# Designing a nanobody against a NERD domain-containing protein

The target is a NERD domain-containing protein from a Deltaproteobacteria bacterium.

Target sequence: MAVRGCGAECAFLESEIVMKQKRPKMHAGDIEIAIAHRYGWRRYFIVPNVHWGLNFWHELDMLVVSPVGWATEIEIKVSASDLKADKKKIHGHRSDRIRQLYFAVPEDLRAKAMELIPERAGLIIVKPDMAPYAYGKTEIVKTPKTNSGARKLNEKELQKLGKLAAMRIWSLKAVVYRQQREKVKLL

Starting nanobody, numbered sequentially along the chain: QVQLQESGGGLVQPGGSLRLSCAASGLIGSIFDMSWYRQAPGKERELVATTQVPPDVTQYADSVKGRFTISRDNAKNTVSLQMNSLKPEDTAVYYCNLEVDVRGRGAEYWGQGTQVTVSS

In silico complex, binder last:
Amino acid sequence: MAVRGCGAECAFLESEIVMKQKRPKMHAGDIEIAIAHRYGWRRYFIVPNVHWGLNFWHELDMLVVSPVGWATEIEIKVSASDLKADKKKIHGHRSDRIRQLYFAVPEDLRAKAMELIPERAGLIIVKPDMAPYAYGKTEIVKTPKTNSGARKLNEKELQKLGKLAAMRIWSLKAVVYRQQREKVKLL
Amino acid sequence: QVQLQESGGGLVQPGGSLRLSCAASGLIGSIFDMSWYRQAPGKERELVATTQVPPDVTQYADSVKGRFTISRDNAKNTVSLQMNSLKPEDTAVYYCNLEVDVRGRGAEYWGQGTQVTVSS
Repeated sequence: MAVRGCGAECAFLESEIVMKQKRPKMHAGDIEIAIAHRYGWRRYFIVPNVHWGLNFWHELDMLVVSPVGWATEIEIKVSASDLKADKKKIHGHRSDRIRQLYFAVPEDLRAKAMELIPERAGLIIVKPDMAPYAYGKTEIVKTPKTNSGARKLNEKELQKLGKLAAMRIWSLKAVVYRQQREKVKLL
Repeated sequence: QVQLQESGGGLVQPGGSLRLSCAASGLIGSIFDMSWYRQAPGKERELVATTQVPPDVTQYADSVKGRFTISRDNAKNTVSLQMNSLKPEDTAVYYCNLEVDVRGRGAEYWGQGTQVTVSS
């Protein structure tokens, strides 16, 4: 419950919404953040984009690791062509280190995703949340089959994943700092 | 010391019902995953039902879907499994499993097992 009260400002806001009455486009980052919020990044170890030169894993969009070491892969698709292209991946999202597989898509891809995702995969639908500072709304519409052959990540794998996440933080910080310095130079 | 006390097993006729319960004592931290597993003689242990908070997901094995219901009582650190329409194929030792978050560190606890036997 994020919205309270409504006055003249609400009338103005409604007018802007009507003038912009087209469906908000959900980008992959919007979906990532909504899912990370649902799991809770204080409890789960959540690492996006596990493919930056790492050879431990097939490339994956999000890895969610429980406190006891069970890993869930979440594949984010924002178009029907993304879904179709994913079916061609050689690894098929199979690994003895991945206990569960989800696909996550915007609402308008619900039907296509249900048709195209592997039978074993679950499906998360992500919708915009119009409340200020809100993350997107998530709905789990299909739960995955558990990979009985999966094992928990061991301590070394968790440490390596942690080091890679830390390196990415500093790489992103360097990019942000460089962009800020370039803005200051504009005058 | 964390201890899990399982109860509610026993012998029941096909079509009958049982309710398993698992209560944790001495527990520090937050339970985020409560599960029931079962193991029949000569078979591997299998997941029967799980409930996770977060991400607010409840899952069942296909073989028990519609017949079994997992529930949790966070105030009592208790998980239960209501088993209806029991079949001889449900005969197994049932184990509760709790996954706990202690300030970002995970701990996992298993019950000792309770026998469920479904036979005429």

All structures and outcomes here come from computed predictions of the interface, not from measurements.

## 1. F32A + P54V + P55L + A107V

This variant scores above the starting design and becomes the current lead. In CDR2, L55 keeps the proline's backbone hydrogen bond to target R38 and its contact with Y39, and also reaches Y102. V54 lies against the target's Y39 and Y44, and its backbone now bonds to R38 instead of Y44. Aliphatic side chains plausibly suit this tyrosine-rich surface.

In CDR1, A32 retains target P67 but gives up R43 and S66, while CDR3 position 107 only grazes target V68 either way. Binder V57 picks up target T143, and binder D56 and D101 lose their bonds to target R38 and R43, respectively. No single substitution can take the credit.

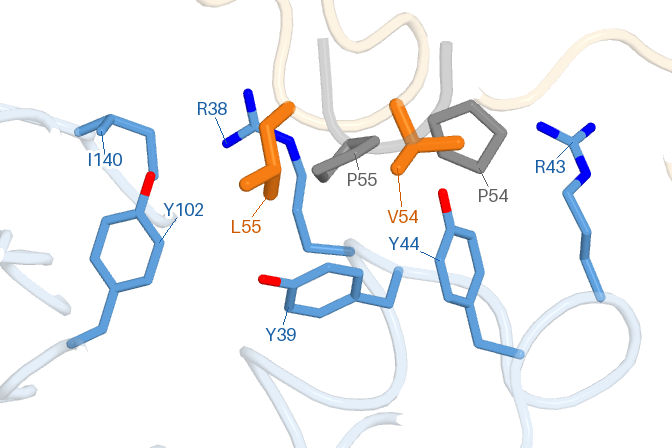
P54V and P55L near target R38, Y39, Y44 and Y102, with old side chains gray, new ones orange and target residues blue. Throughout, dashed lines are the polar contacts of just the one model drawn; only those that persist from model to model count as bonds in the text.

## 2. T58F + D101Y

The pair scores above the current lead and replaces it. In CDR3, D101 was touching target R43 and P67 without its original salt bridge. Tyrosine keeps both contacts and adds a hydrogen bond to the target's R42 backbone. An aromatic ring can lie against both arginine and proline, which may explain the gain.

CDR2 position 58 hardly meets target T143 before or after, though its contribution is not isolated. Elsewhere, binder S30 engages target R43 and binder L55 reaches target I140.

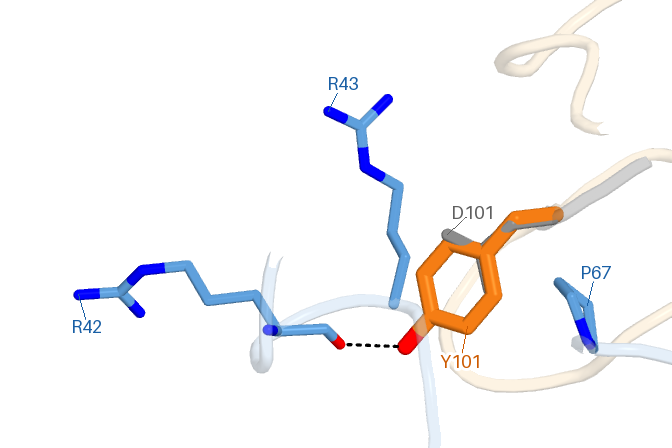
D101Y beside target R42, R43 and P67.

## 3. E99S

E99S scores far below the current lead and is dropped. The CDR3 glutamate rests on target V68 and hydrogen-bonds to W70. Serine touches the target's P67 and V68 but loses that bond, probably because it is too short.

Other contacts shift too: binder framework residue Y37 loses its hydrogen bond to target R99, and binder S30 loses its bond to target R43. New bonds from binder I31 and D33 evidently do not compensate.

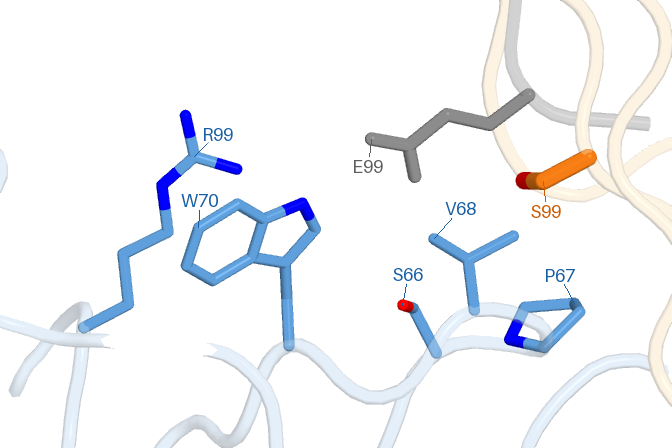
E99S with target S66, P67, V68, W70 and R99.

## 4. G106N + V107P

This combination lands far below the current lead, which stays. The original CDR3 residues only brush target P67 and V68, yet the variant cannot be placed reliably on the target. Replacing a flexible glycine and adding a rigid proline may distort the loop, but the two effects cannot be separated.

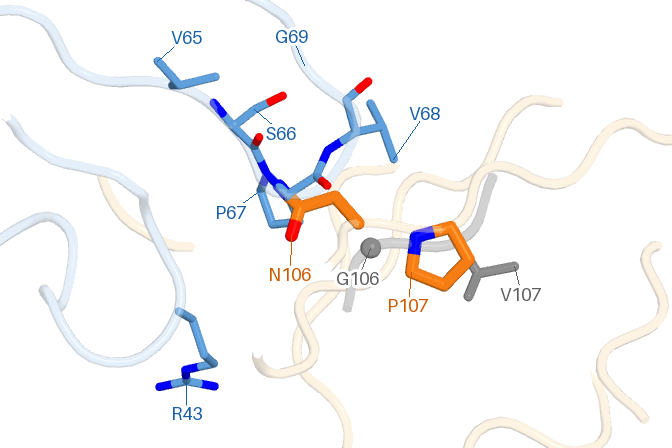
G106N and V107P laid onto the earlier design's pose, near target S66, P67, V68 and G69.

## 5. E99R

Arginine here scores far below the current lead and is discarded. The model finds no trustworthy arrangement for the complex, so there are no new contacts to compare with glutamate's on target V68 and W70. Arginine is long, but its side chain is positive and cannot accept a hydrogen bond. Together with E99S, this suggests the site needs both reach and an acceptor.

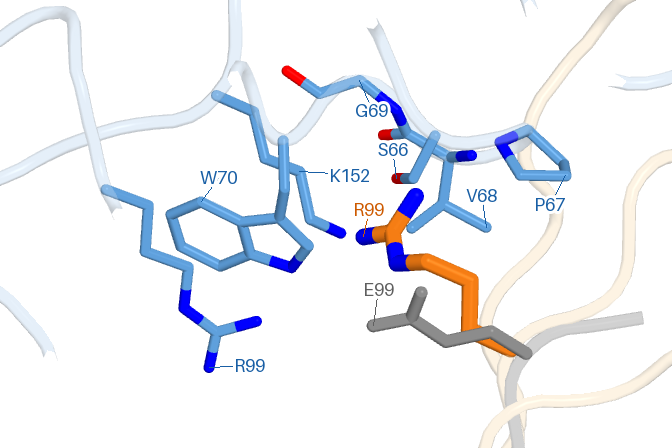
E99R overlaid on the earlier design's pose, among target V68, W70, R99 and K152.

## 6. E108S

With E108S, the design falls far below the current lead and is set aside. This CDR3 glutamate forms a salt bridge with target K152, which a short, neutral serine cannot reproduce. The variant's placement is uncertain, so the charge pair probably helps anchor the loop.

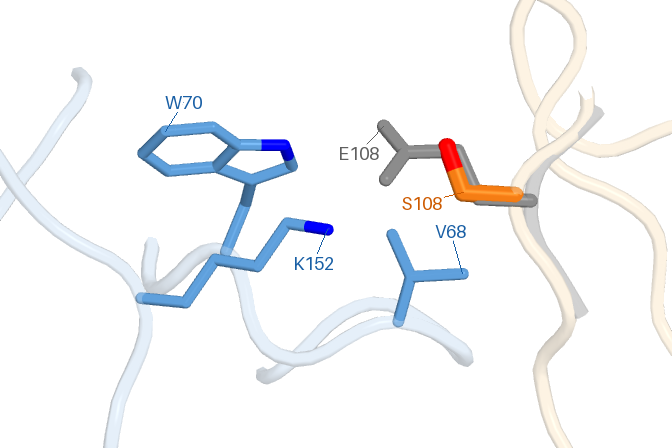
E108S near target V68, W70 and K152.

## 7. L55I

L55I scores far below the current lead, so leucine stays. Isoleucine keeps the backbone bond to target R38 and the contacts with Y39 and I140, but its packing shifts from Y102 to R38. Binder V54 also loses its backbone bond to target R38, and binder S30 no longer packs against target R43.

The two side chains are equally large and similarly hydrophobic, so shape is the likely issue. Isoleucine branches closer to the backbone, which may crowd the loop and keep it from the target's Y102.

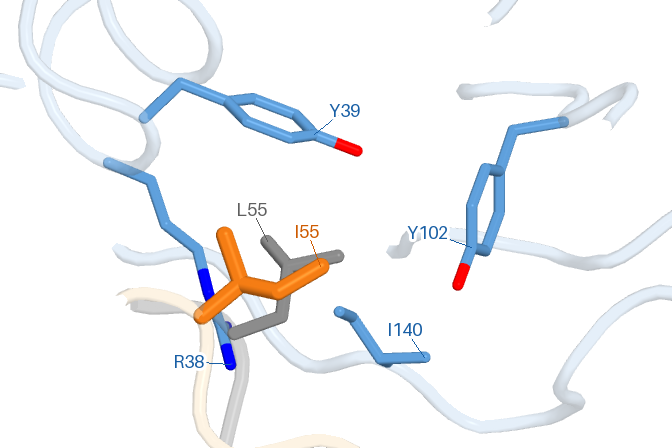
L55I among target R38, Y39, Y102 and I140.

## 8. S30G

This variant scores about level with the current lead and is not carried forward. In CDR1, serine hydrogen-bonds to target R43 and lies against it, whereas glycine makes no persistent contact. Binder L55 also slips off target I140. These contacts seem to add little, a reminder that a modelled hydrogen bond can be dispensable.

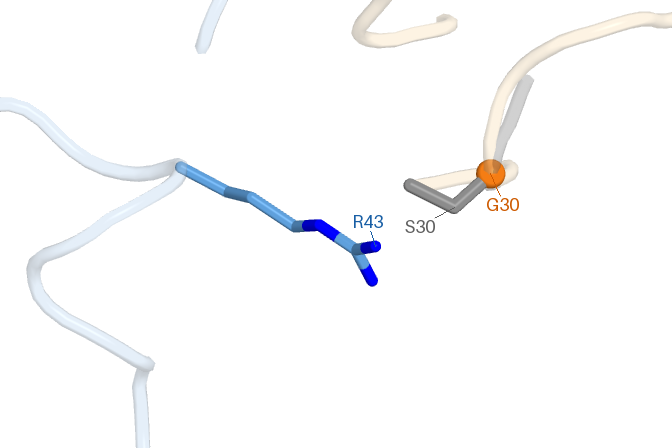
S30G next to target R43.

## 9. D33N

D33N scores above the current lead and takes its place. The CDR1 aspartate only skims target Y44, and asparagine has no lasting target contact. Binder Q52 gains a hydrogen bond to target Q100, while binder S30 stops packing against target R43.

These contacts do not clearly explain the gain. One possibility is that a neutral amide is easier to accommodate near the interface than an unpaired charge.

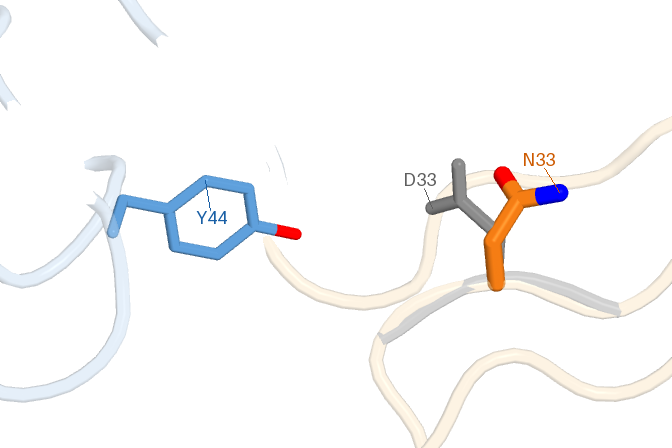
D33N beside target Y44.

## 10. L55F + E99S

Together these score far below the current lead, and neither is kept. No dependable pose emerges to compare with leucine's fit against target Y39 and Y102, or glutamate's against V68 and W70. E99S was already very costly alone, so this says little about phenylalanine at binder position 55.

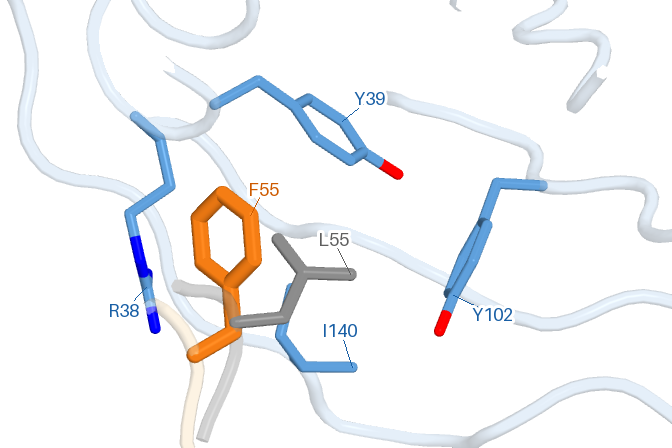
L55F superimposed on the earlier design's pose, with target R38, Y39, Y102 and I140.

## 11. Y101F

Phenylalanine scores above the current lead, and this variant takes over. Removing the hydroxyl costs the hydrogen bond to the target's R42 backbone, but the ring keeps R43 and P67 and adds Y44. Ring packing therefore seems to matter more than that bond.

Nearby, binder E99 switches its hydrogen bond from target W70 to S66, so W70 is not its only useful partner. Binder E108 gains contact with target V68, and the bond from binder Q52 to target Q100 disappears.

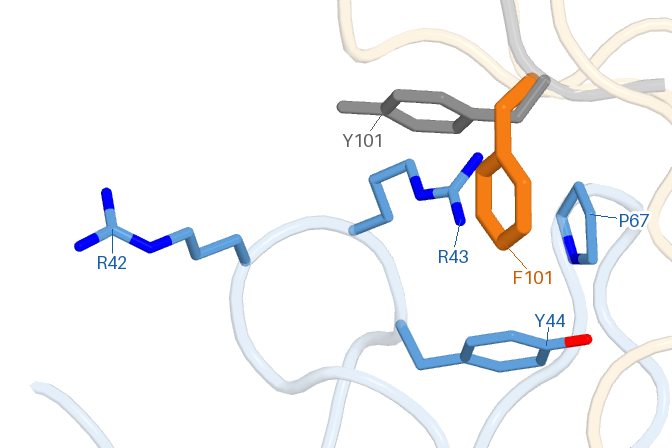
Y101F with target R42, R43, Y44 and P67.

## 12. D56Y + F101W

This pair scores below the current lead and is not adopted. CDR2 position 56 makes only marginal contact with target R38 as either residue. Tryptophan touches the same target residues as phenylalanine, R43, Y44 and P67, and binder Q52 regains its bond to target Q100.

The contacts do not account for the drop. The larger ring may fit less comfortably, but D56Y could equally be responsible.

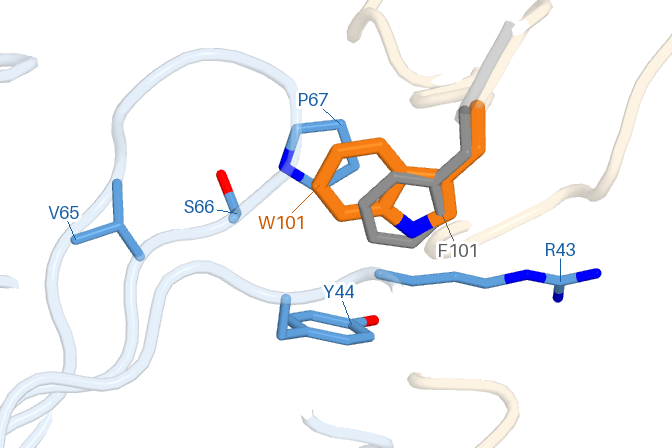
F101W against target R43, Y44 and P67.

## 13. L55V + E108T

The result is far below the current lead, which is retained. The predicted placement is unreliable, so any explanation rests on the old contacts. Valine is shorter than the leucine spanning target Y39, Y102 and I140, and it branches early, like isoleucine. Threonine cannot form glutamate's salt bridge with target K152. Either could be enough, judging from L55I and E108S.

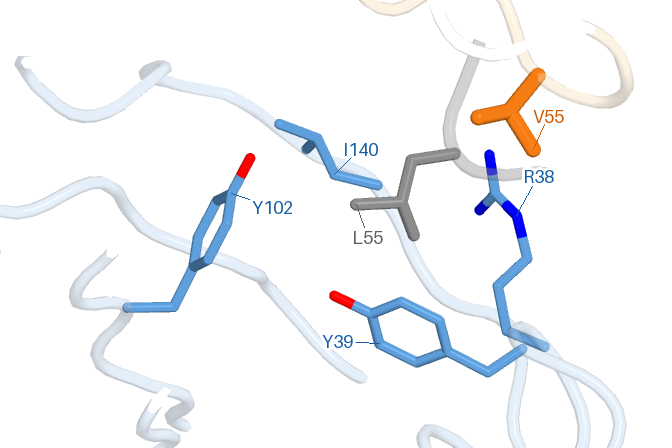
L55V placed on the earlier design's pose, near target R38, Y39, Y102 and I140.

## 14. F101I

F101I scores below the current lead, so phenylalanine remains. Isoleucine holds on to target R43 and P67 but misses Y44, and binder E108 loses contact with target V68. The bond from binder Q52 to target Q100 returns without rescuing the design. Hydrophobicity alone appears insufficient here, and a flat ring probably covers the patch better.

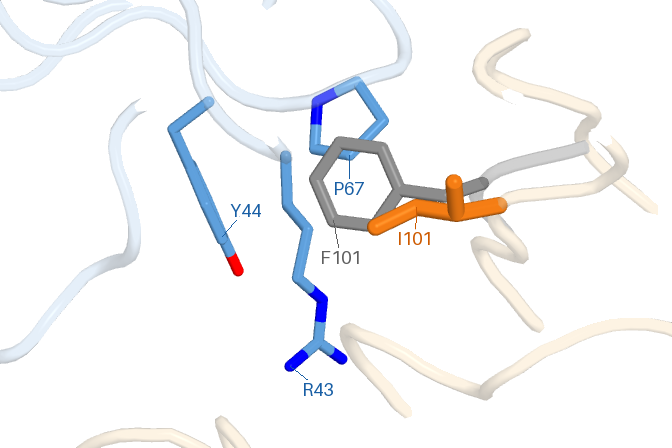
F101I near target R43, Y44 and P67.

## 15. V57P + E99S + G106E + V107T

This set scores far below the current lead and is abandoned. The model cannot settle on a convincing complex. In the lead, binder V57 sits against target I140 and T143, binder E99 engages target S66 and V68, and binder G106 and V107 lightly touch the same target loop. E99S could explain the drop alone, leaving the other substitutions unresolved.

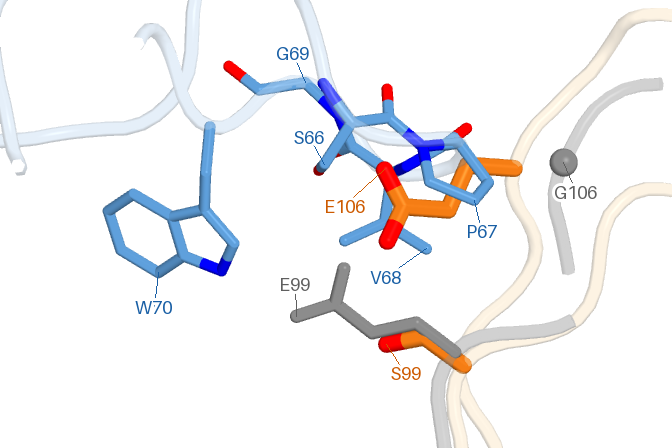
E99S and G106E mapped onto the earlier design's pose, alongside target S66, P67, V68 and W70.

## 16. L55F + F101D

These substitutions score far below the current lead and are not kept. F55 contacts target R38, Y39 and I140, but loses Y102 and the backbone bond to R38. D101 touches target R43 and P67, misses Y44, and forms no salt bridge despite the neighbouring arginine.

Binder S30 also loses its bond to target R43, and binder Q59 its packing against target T143. Both substituted sites seem to fit less well, though their shares of the loss are unknown.

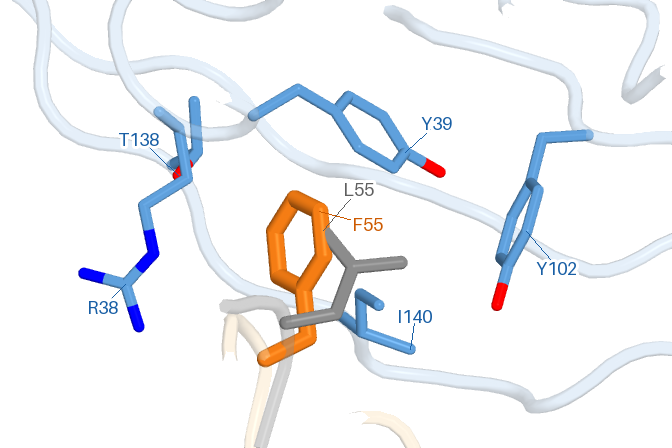
L55F with target R38, Y39, Y102, T138 and I140.

## What the predictions favor for this target

The best design is variant 11, which scores far above the start and has a confidently predicted interface. Relative to the start, it carries F32A + D33N + P54V + P55L + T58F + D101F + A107V.

Final sequence: QVQLQESGGGLVQPGGSLRLSCAASGLIGSIANMSWYRQAPGKERELVATTQVVLDVFQYADSVKGRFTISRDNAKNTVSLQMNSLKPEDTAVYYCNLEVFVRGRGVEYWGQGTQVTVSS

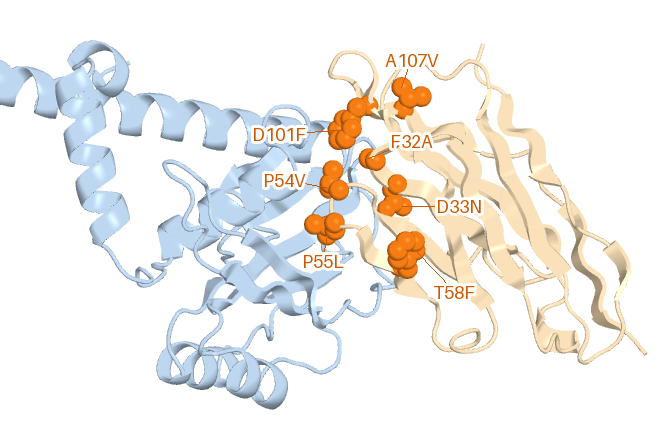
The final complex, with the target pale blue, the binder pale orange and side chains that differ from the start as orange spheres.

In CDR2, the predictions favor leucine at 55, reaching target Y39, Y102 and I140. It is flanked by V54 on the target's Y39 and Y44 and by V57 on its I140 and T143, and the backbone at 54 and 55 bonds to target R38.

In CDR3, they favor phenylalanine at 101 against target R43, Y44 and P67, ahead of tyrosine or isoleucine. They also favor two glutamates: E99, which hydrogen-bonds to target S66 or W70, and E108, which pairs with target K152. In CDR1, asparagine is preferred to aspartate at 33, while S30 appears optional.

The final model also has hydrogen bonds from binder Y37 to target R99 and from binder Q59 to target Q100. Binder D62 forms a salt bridge with target K145, and binder L47 contacts target T146. None of these binder positions is varied, so their importance is untested.

The predictions argue against shortening either glutamate, reversing the charge at 99, or putting isoleucine at 55. Valine or phenylalanine at 55, tryptophan at 101, and replacements for G106 also look unpromising, but that evidence comes only from combined substitutions.